# Nanobody swaps against a bacterial response regulator receiver

The target is a bacterial response regulator receiver: MNKEVLAAVSDMIFAAKINGAATQAEVNVTFVKSLEKLIERATNLTPKLIILDLNNPRFDSITAIKELKSNQALCAIPIVGFLSHVQVELRRQAQEIGCDVTIPRSQFNTNLVDILSGQYPSQKTK

The starting nanobody, numbered sequentially rather than by an antibody scheme: EVQLVESGGGLVQAGGSLRLSCVASGISSGVDSMAWYRQPPGNERDWVATIDGDETAYADSVKGRFTVSRDNAKNTLYLQMNSLEPEDTATYYCWDYDESIWGQGTLVTVSS

The two are predicted to dock like this:
């Protein structure tokens, strides 16, 4: 069973909390701060899930999604993006370019263990 | 090649203090973004403290009693634990964000 999760989350406090939840979900989370490292680690780990903080102003999440989805070796890996619920345009852009799941940051935080275990919220608009 | 080794654990009376060390070797990026966790006997591993550059953060249960710090010249992360309580009994682990690795842990036992 693939237990590898890759996360582009550069808020260190939040990353540490995700990492703590990973021990409960019995998965291994690898964190990256750059697009170059994201692609390198995704290629080497073949993770079951990629998590992106879409609000990172220093990590271009839209470019990251494009790079992952255009790479034949990586395009099948599910991408869960989280963001502030008020960033409607960013959410729409991420969905349009292929982010598999987009959810508010608060919902991601509440459901950390489930998401790390591969149980994502529905993408139906409510 | 990349290793984290915790030390400084032991038996201490309630109200006492300990300083834990986490020595990092083989880390090319240094010890800039690191965290402490603890696992009480029979329980899950819980976050304790984070240091990221000059910024620190603490779990509510340890605020005001624990201080995380770093000595870059020694590639060492510290956790100063004051006013220890029996509930602080746990194996303490350090974790490095950039390499995504754990140490082996050091046991702290706080007696009443």
């Amino acid at each position: 069973m693939n237990k590898e999760v890759l996360a582009a989350v550069s808020d260190m406090i939040f990353a540490a909390k995700i990492n703590g939840a990973a021990t409960q979900a019995e998965v291994n989370v690898t964190f990256v701060k750059s697009l170059e490292k994201l692609i390198e680690r995704a290629t080497n780990l073949t993770p079951k899930l990629i998590i992106l903080d879409l609000n990172n102003p220093r990590f271009d999440s839209i470019t990251a999604i494009k790079e992952l989805k255009s790479n034949q070796a990586l395009c099948a890996i599910p991408i869960v993006g989280f963001l502030s619920h008020v960033q409607v345009e960013l959410r729409r852009q991420a969905q349009e370019i292929g982010c598999d799941v987009t959810i508010p940051r608060s919902q991601f935080n509440t459901n950390l263990v489930d998401i790390l275990s591969g149980q994502y919220p529905s993408q139906k608009t409510k | 090649e990349v290793q984290l080794v915790e030390s400084g654990g032991g038996l201490v009376q309630a109200g006492g203090s300990l300083r834990l060390s986490c020595v990092a070797s083989g880390i090319s990026s240094g010890v800039d973004s690191m965290a402490w966790y603890r696992q009480p006997p029979g329980n899950e591993r819980d976050w304790v403290a984070t240091i990221d550059g000059d910024e620190t953060a603490y779990a509510d249960s340890v605020k005001g009693r624990f201080t995380v710090s770093r000595d870059n010249a020694k590639n060492t992360l510290y956790l100063q634990m004051n006013s220890l309580e029996p509930e602080d009994t746990a194996t303490y682990y350090c974790w490095d964000y950039d390499e995504s690795i754990w140490g082996q842990g050091t046991l702290v036992t706080v007696s009443s």

Every structure and binding effect described here is computed, not measured.

## Candidate 1

With tyrosine in place of Trp95 and methionine in place of Tyr97, both in the nanobody's CDR3, predicted binding is sharply reduced. In the parent, Trp95 lies against the target's Met12, Asn19 and Phe31. Tyr97 meets target Met12, Ala15, Phe31 and Lys33 and hydrogen-bonds to the Val9 backbone. The candidate cannot be placed reliably, perhaps because it gives up so much aromatic surface.

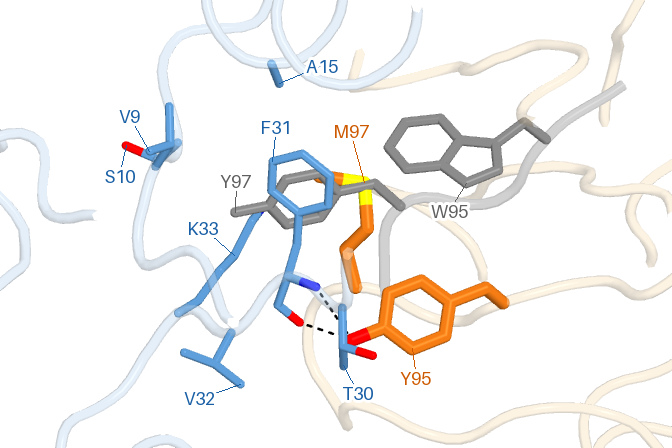
Tyr95 and Met97 near target Val9, Ala15, Phe31 and Lys33, with old side chains gray, new ones orange and target residues blue. Each close-up shows one of several predicted models, with close polar atoms joined by dashes; the text goes by what most predictions agree on, which may be fewer bonds.

## Candidate 2

Glycine in place of Ala35 in CDR1, plus valine in place of Ile51 in CDR2, comes out far behind in the prediction. Both original residues only graze the target's Met12, with Ala35 also near Ala16. No dependable binding position emerges. Such light contacts hardly explain that, though trimming these side chains might loosen the nanobody's own structure.

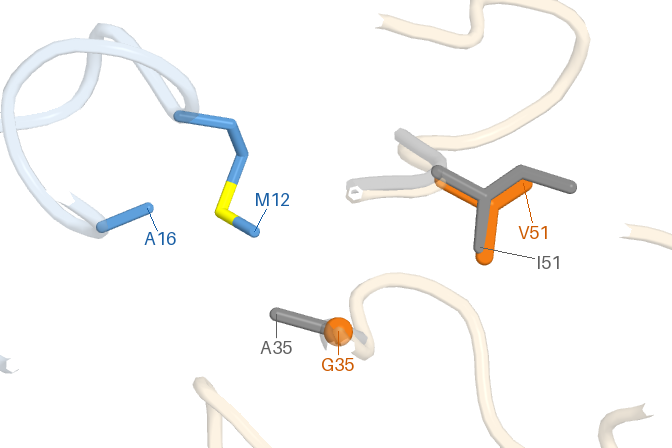
The Gly35 and Val51 swaps beside target Met12 and Ala16.

## Candidate 3

The modelled interaction gets weaker with glycine in place of Ala35 and tyrosine in place of Ala57 in CDR2. The tyrosine keeps alanine's contact with target Ile13 and adds Met12. However, Gly35 makes no consistent contact, and the binder's Ser33 leaves Met12. Either swap could be responsible.

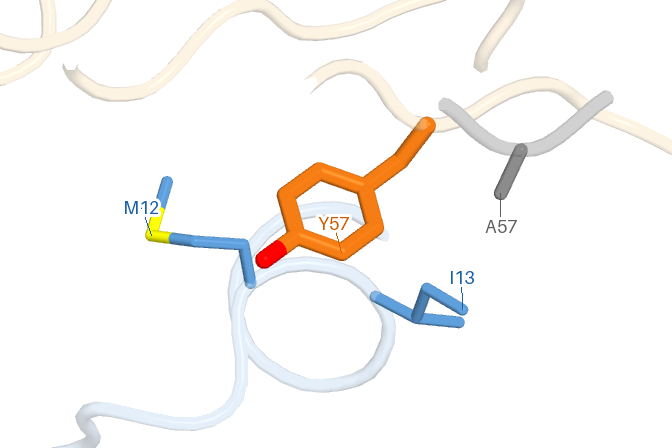
The Tyr57 swap with target Met12 and Ile13.

## Candidate 4

On its own, serine in place of Ala35 reduces predicted binding. Serine still brushes target Ala16 but no longer Met12, and the binder's Thr50 also loses Met12. Together with the glycine results, this suggests that a small nonpolar side chain suits this spot better than a hydroxyl or an empty space.

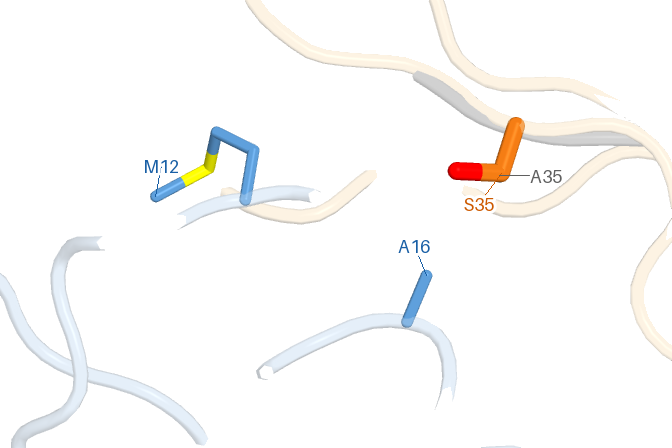
The Ser35 swap near target Met12 and Ala16.

## Candidate 5

Asparagine in place of Asp98 in CDR3 comes out ahead in the prediction. Aspartate forms a salt bridge with the target's Lys33, whereas its neutral counterpart only skims Lys33 and Arg41. The contacts do not explain the gain, although an exposed salt bridge can be worth little once the cost of shedding water is paid. This design becomes the parent.

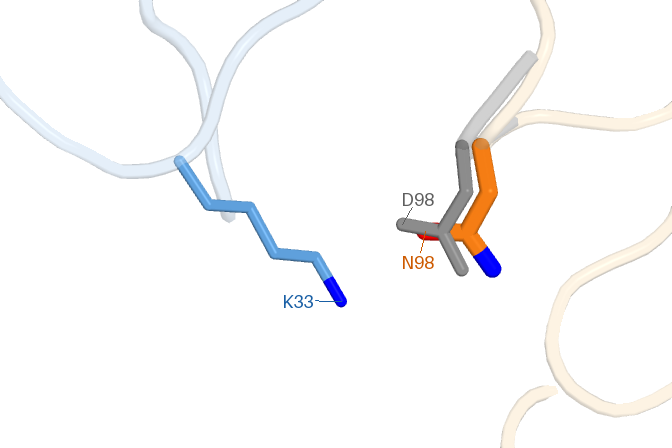
The Asn98 swap beside target Lys33.

## Candidate 6

Predicted binding is improved by tryptophan in place of Ser33 in CDR1 and phenylalanine in place of Tyr97. Serine touches target Met12, but tryptophan settles against target Phe31 and Lys33. Phe97 keeps Ala15 and Phe31 while giving up Met12, Lys33 and the hydrogen bond to Val9.

The nanobody also shifts. Its framework Trp47 gains target Ile13 and Ala16, and its Tyr37 fits closer to Asn19, while its Ser100 loses a hydrogen bond to the Phe31 backbone. Gathering rings around Phe31 plausibly helps, but neither swap can take sole credit. Both are carried forward.

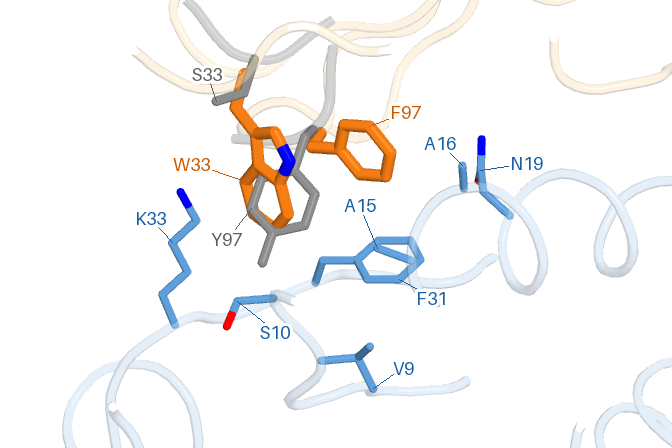
The Trp33 and Phe97 swaps with target Ala15, Phe31 and Lys33.

## Candidate 7

Isoleucine in place of Thr50 in CDR2, with leucine in place of Phe97, makes the modelled interaction much weaker. Ile50 meets target Met12 as threonine does. Leu97 retains Phe31 but loses Ala15, and the framework's Glu44 leaves target Gln24. A branched chain may cover this patch less well than a flat ring.

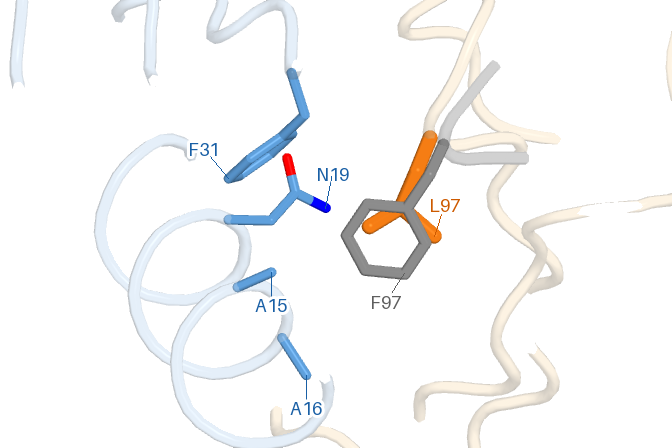
The Leu97 swap among target Ala15, Ala16, Asn19 and Phe31.

## Candidate 8

This candidate has aspartate in place of Glu55 in CDR2 and arginine in place of Phe97, and predicted binding falls steeply. The parent's Glu55 rests on target Met12, and its Phe97 on Ala15 and Phe31. The new complex is too uncertain to read, but arginine would bring positive charge to a nonpolar patch near the target's Lys33.

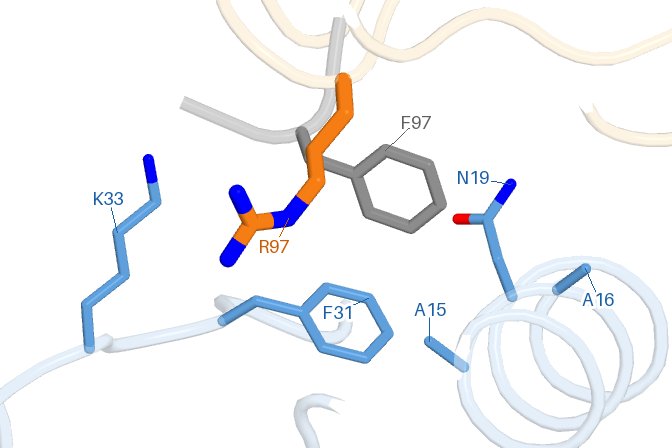
The Arg97 swap near target Ala15, Phe31 and Lys33.

## Candidate 9

Valine in place of Thr56 in CDR2 and valine in place of Trp95 leave the design well behind in the prediction. Position 56 grazes target Met12 either way. Val95 scarcely reaches Asn19, which tryptophan covers, and the binder's Tyr37 loses its hydrogen bond and close fit to that same residue. Phe97 picks up Asn19, apparently without replacing what the larger ring provides.

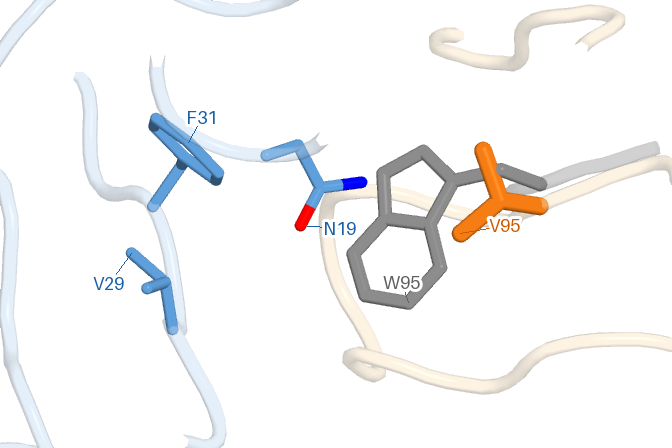
The Val95 swap with target Asn19, Val29 and Phe31.

## Candidate 10

Two CDR2 swaps, leucine in place of Ile51 and glutamate in place of Asp52, greatly reduce predicted binding. Glu52 preserves aspartate's contact with target Met12 and its salt bridge with Lys33. Leu51 loses a faint touch on Met12, and the binder's Glu55 comes off Met12 too. These modest changes do not account for so large a drop.

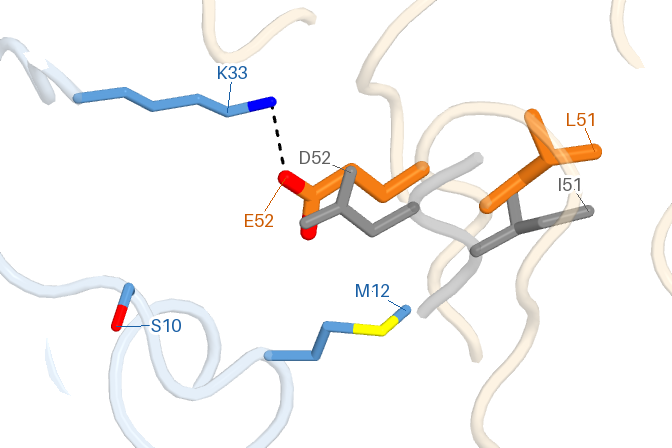
The Leu51 and Glu52 swaps near target Ser10, Met12 and Lys33.

## Candidate 11

With proline in place of Thr50 and alanine in place of Glu55, the modelled interaction gets stronger. Both positions keep target Met12, and proline adds Ala16. Elsewhere, the binder's Trp47 gains Lys17, its Phe97 gains Ala16, and its Ala57 moves from Met12 to Ile13. Compact nonpolar residues may suit this greasy stretch of helix better than a hydroxyl and a charge. The pair enters the parent together.

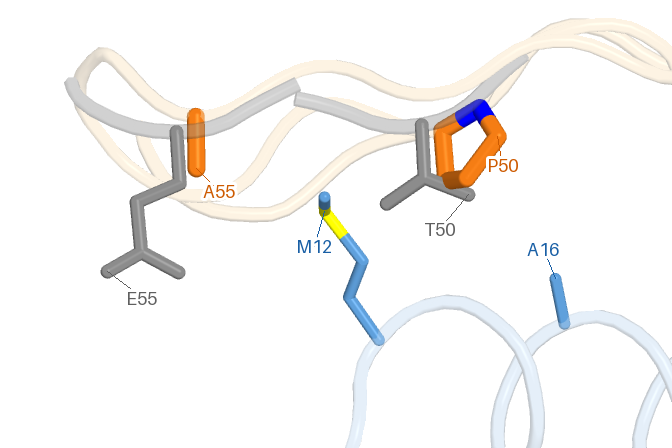
The Pro50 and Ala55 swaps with target Met12 and Ala16.

## Candidate 12

Predicted binding is much reduced with isoleucine in place of Phe97 and asparagine in place of Ser100 in CDR3. Isoleucine holds target Phe31 but loses Ala15 and Ala16, while position 100 stays loosely beside Val29 and Thr30. The binder's Tyr37 loses its hold on Ala16, including a backbone hydrogen bond. A new salt bridge from binder Asp32 to target Lys33 does not appear to compensate.

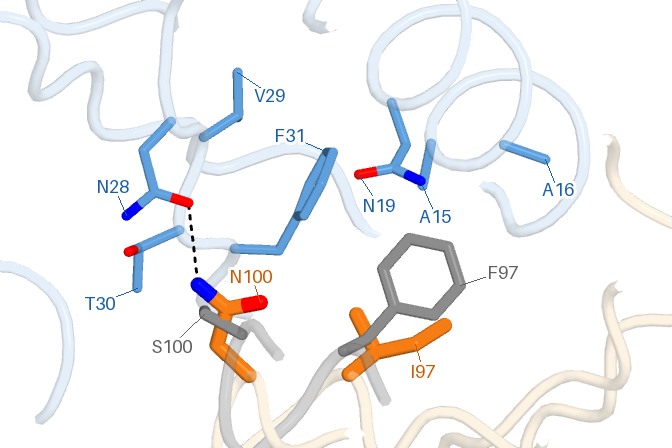
The Ile97 and Asn100 swaps with target Ala15, Ala16, Thr30 and Phe31.

## Candidate 13

Pairing isoleucine in place of Thr56 with isoleucine in place of Phe97 also comes out far behind in the prediction. Position 56 remains marginal to target Met12, and Ile97 again keeps Phe31 without Ala15 or Ala16. The same loss alongside a different partner swap points toward position 97, even though the binder's Trp95 gains Phe31.

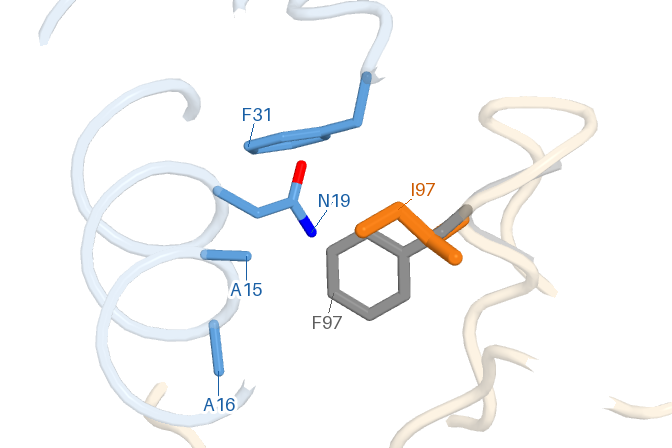
The Ile97 swap among target Ala15, Ala16, Asn19 and Phe31.

## Candidate 14

The modelled interaction becomes far weaker with arginine in place of Phe97 and asparagine in place of Ser100. Serine lies only loosely along target Val29, Thr30 and Phe31, whereas phenylalanine fits against Ala15, Ala16 and Phe31. As in candidate 8, no trustworthy arrangement is found, consistent with a charge being unwelcome at 97.

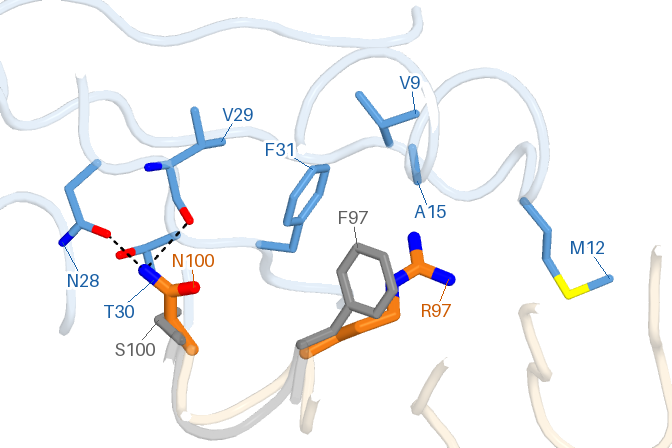
The Arg97 and Asn100 swaps near target Ala15, Val29, Thr30 and Phe31.

## Candidate 15

Tyrosine in place of Trp33, together with aspartate in place of Thr56, cuts predicted binding severely. The parent's tryptophan leans on target Phe31 and Lys33, and its threonine just reaches Met12. The candidate's placement is uncertain, so the smaller ring, the added charge near Met12, or both could be at fault.

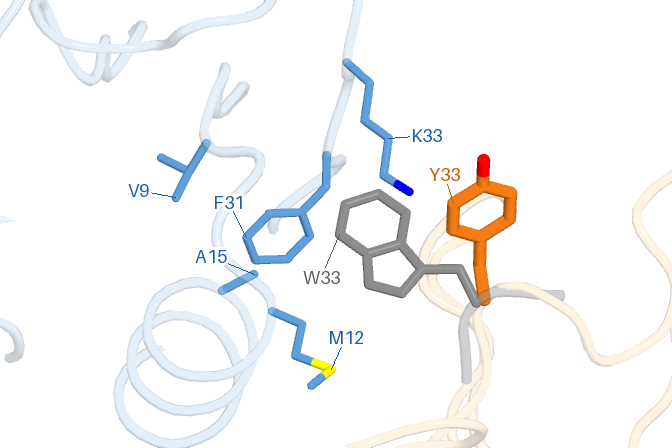
The Tyr33 swap laid onto the parent's pose, near target Met12, Phe31 and Lys33.

## Candidate 16

With asparagine in place of Trp33 and tyrosine in place of Phe97, the design trails far behind in the prediction. The pose shifts, and Tyr97 recovers its starting contacts, including the hydrogen bond to target Val9. Asn33, however, loses Phe31 and only brushes Met12 and Lys33, while the binder's Asp52 loses its salt bridge to Lys33. The restored hydrogen bond seems a poor trade for the tryptophan-containing arrangement.

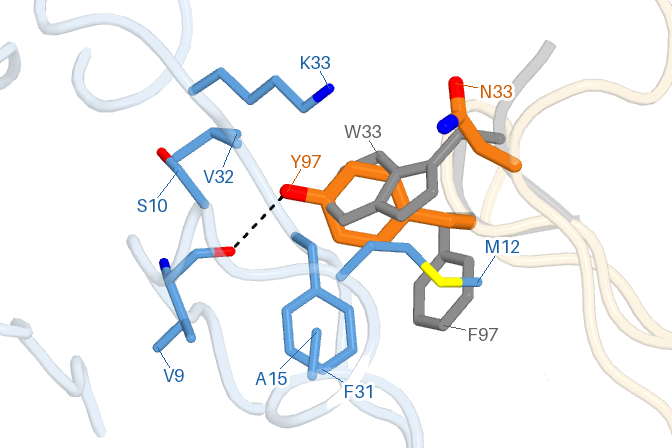
The Asn33 and Tyr97 swaps with target Val9, Met12, Phe31 and Lys33.

## Candidate 17

Predicted binding drops heavily with valine in place of Trp33 and threonine in place of Trp95. In the parent, Trp33 covers target Phe31 and Lys33, and Trp95 covers Asn19. The candidate finds no convincing position, probably because such short side chains cannot fill the space left by the rings.

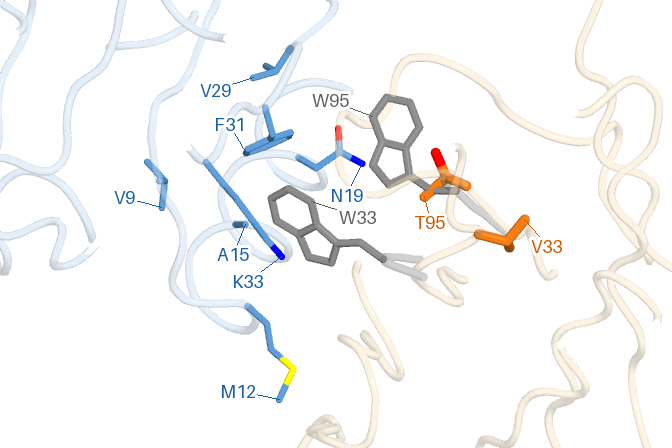
The Val33 and Thr95 swaps laid onto the parent's pose, near target Asn19, Phe31 and Lys33.

## Candidate 18

A single swap, methionine in place of Phe97, makes the modelled interaction much weaker. Methionine keeps target Ala15 and Ala16 but loses Phe31, the reverse of isoleucine. This is the cleanest evidence that greasiness alone is insufficient here: an aromatic ring seems necessary to span the helix and the neighbouring strand.

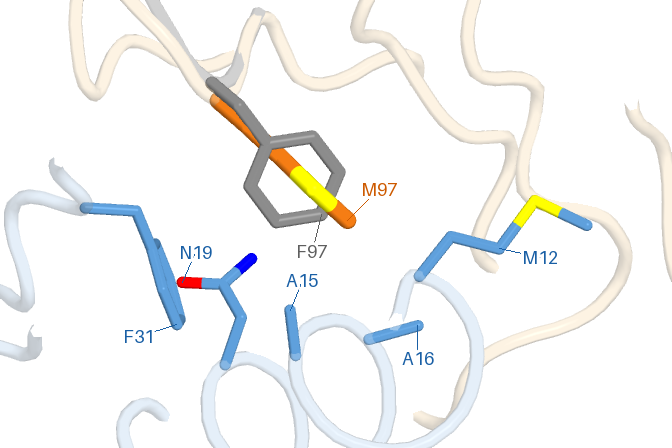
The Met97 swap with target Ala15, Ala16 and Phe31.

## Candidate 19

Histidine in place of Trp33 and tyrosine in place of Ala55 come out a long way behind in the prediction. The swaps shrink the ring that meets target Phe31 and Lys33 and add bulk where alanine meets Met12. Either might disturb the fit, but the modelled complex is too doubtful to tell.

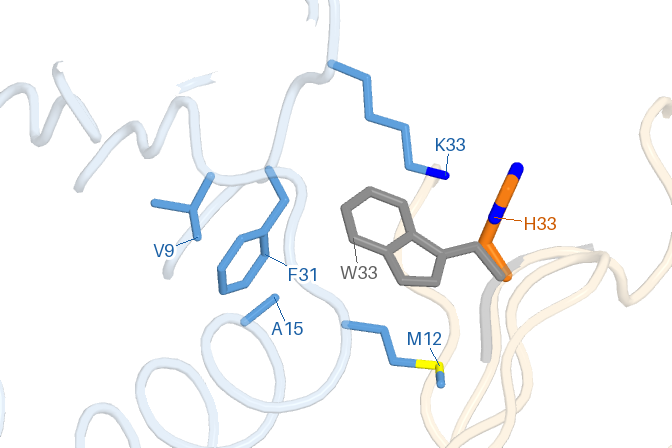
The His33 swap laid onto the parent's pose, near target Met12, Phe31 and Lys33.

## The best design and what this target wants

Candidate 11 is the best overall, carrying Trp33, Pro50, Ala55, Phe97 and Asn98. Its interface is confidently modelled, and its predicted binding is far better than the starting nanobody's.

Final sequence: EVQLVESGGGLVQAGGSLRLSCVASGISSGVDWMAWYRQPPGNERDWVAPIDGDATAYADSVKGRFTVSRDNAKNTLYLQMNSLEPEDTATYYCWDFNESIWGQGTLVTVSS

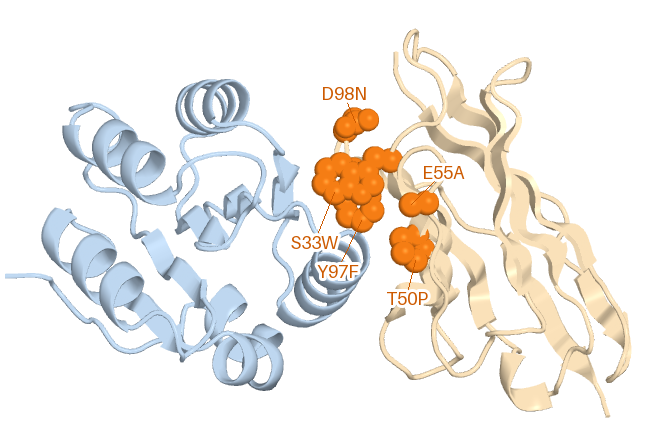
The final complex, with the target pale blue, the binder pale orange and side chains that differ from the start as orange spheres.

The predictions favor aromatic cover where the target's helix meets its strand. Binder Phe97 spans Ala15, Ala16 and Phe31, Trp33 lies on Phe31 and Lys33, and Trp95 covers Asn19. Only phenylalanine is supported by a single-swap comparison, but every candidate that replaces either tryptophan falls far behind.

Around target Met12, Ile13 and Ala16, the predictions favor compact nonpolar side chains: the binder's Ala35, Pro50, Ala55 and Ala57. The framework contributes too, with Trp47 on Ile13, Ala16 and Lys17, Tyr37 hydrogen-bonding to Asn19 and the Ala16 backbone, Trp102 on Thr23, and Glu44 on Gln24. Binder Asp52 supplies a salt bridge to target Lys33, while position 98 does better as neutral asparagine, whose backbone hydrogen-bonds to target Arg41.

The predictions argue against non-aromatic or charged residues at binder position 97, smaller replacements for Trp33 or Trp95, and serine or glycine at 35. Above all, they disfavor trading aromatic coverage for an extra hydrogen bond or salt bridge.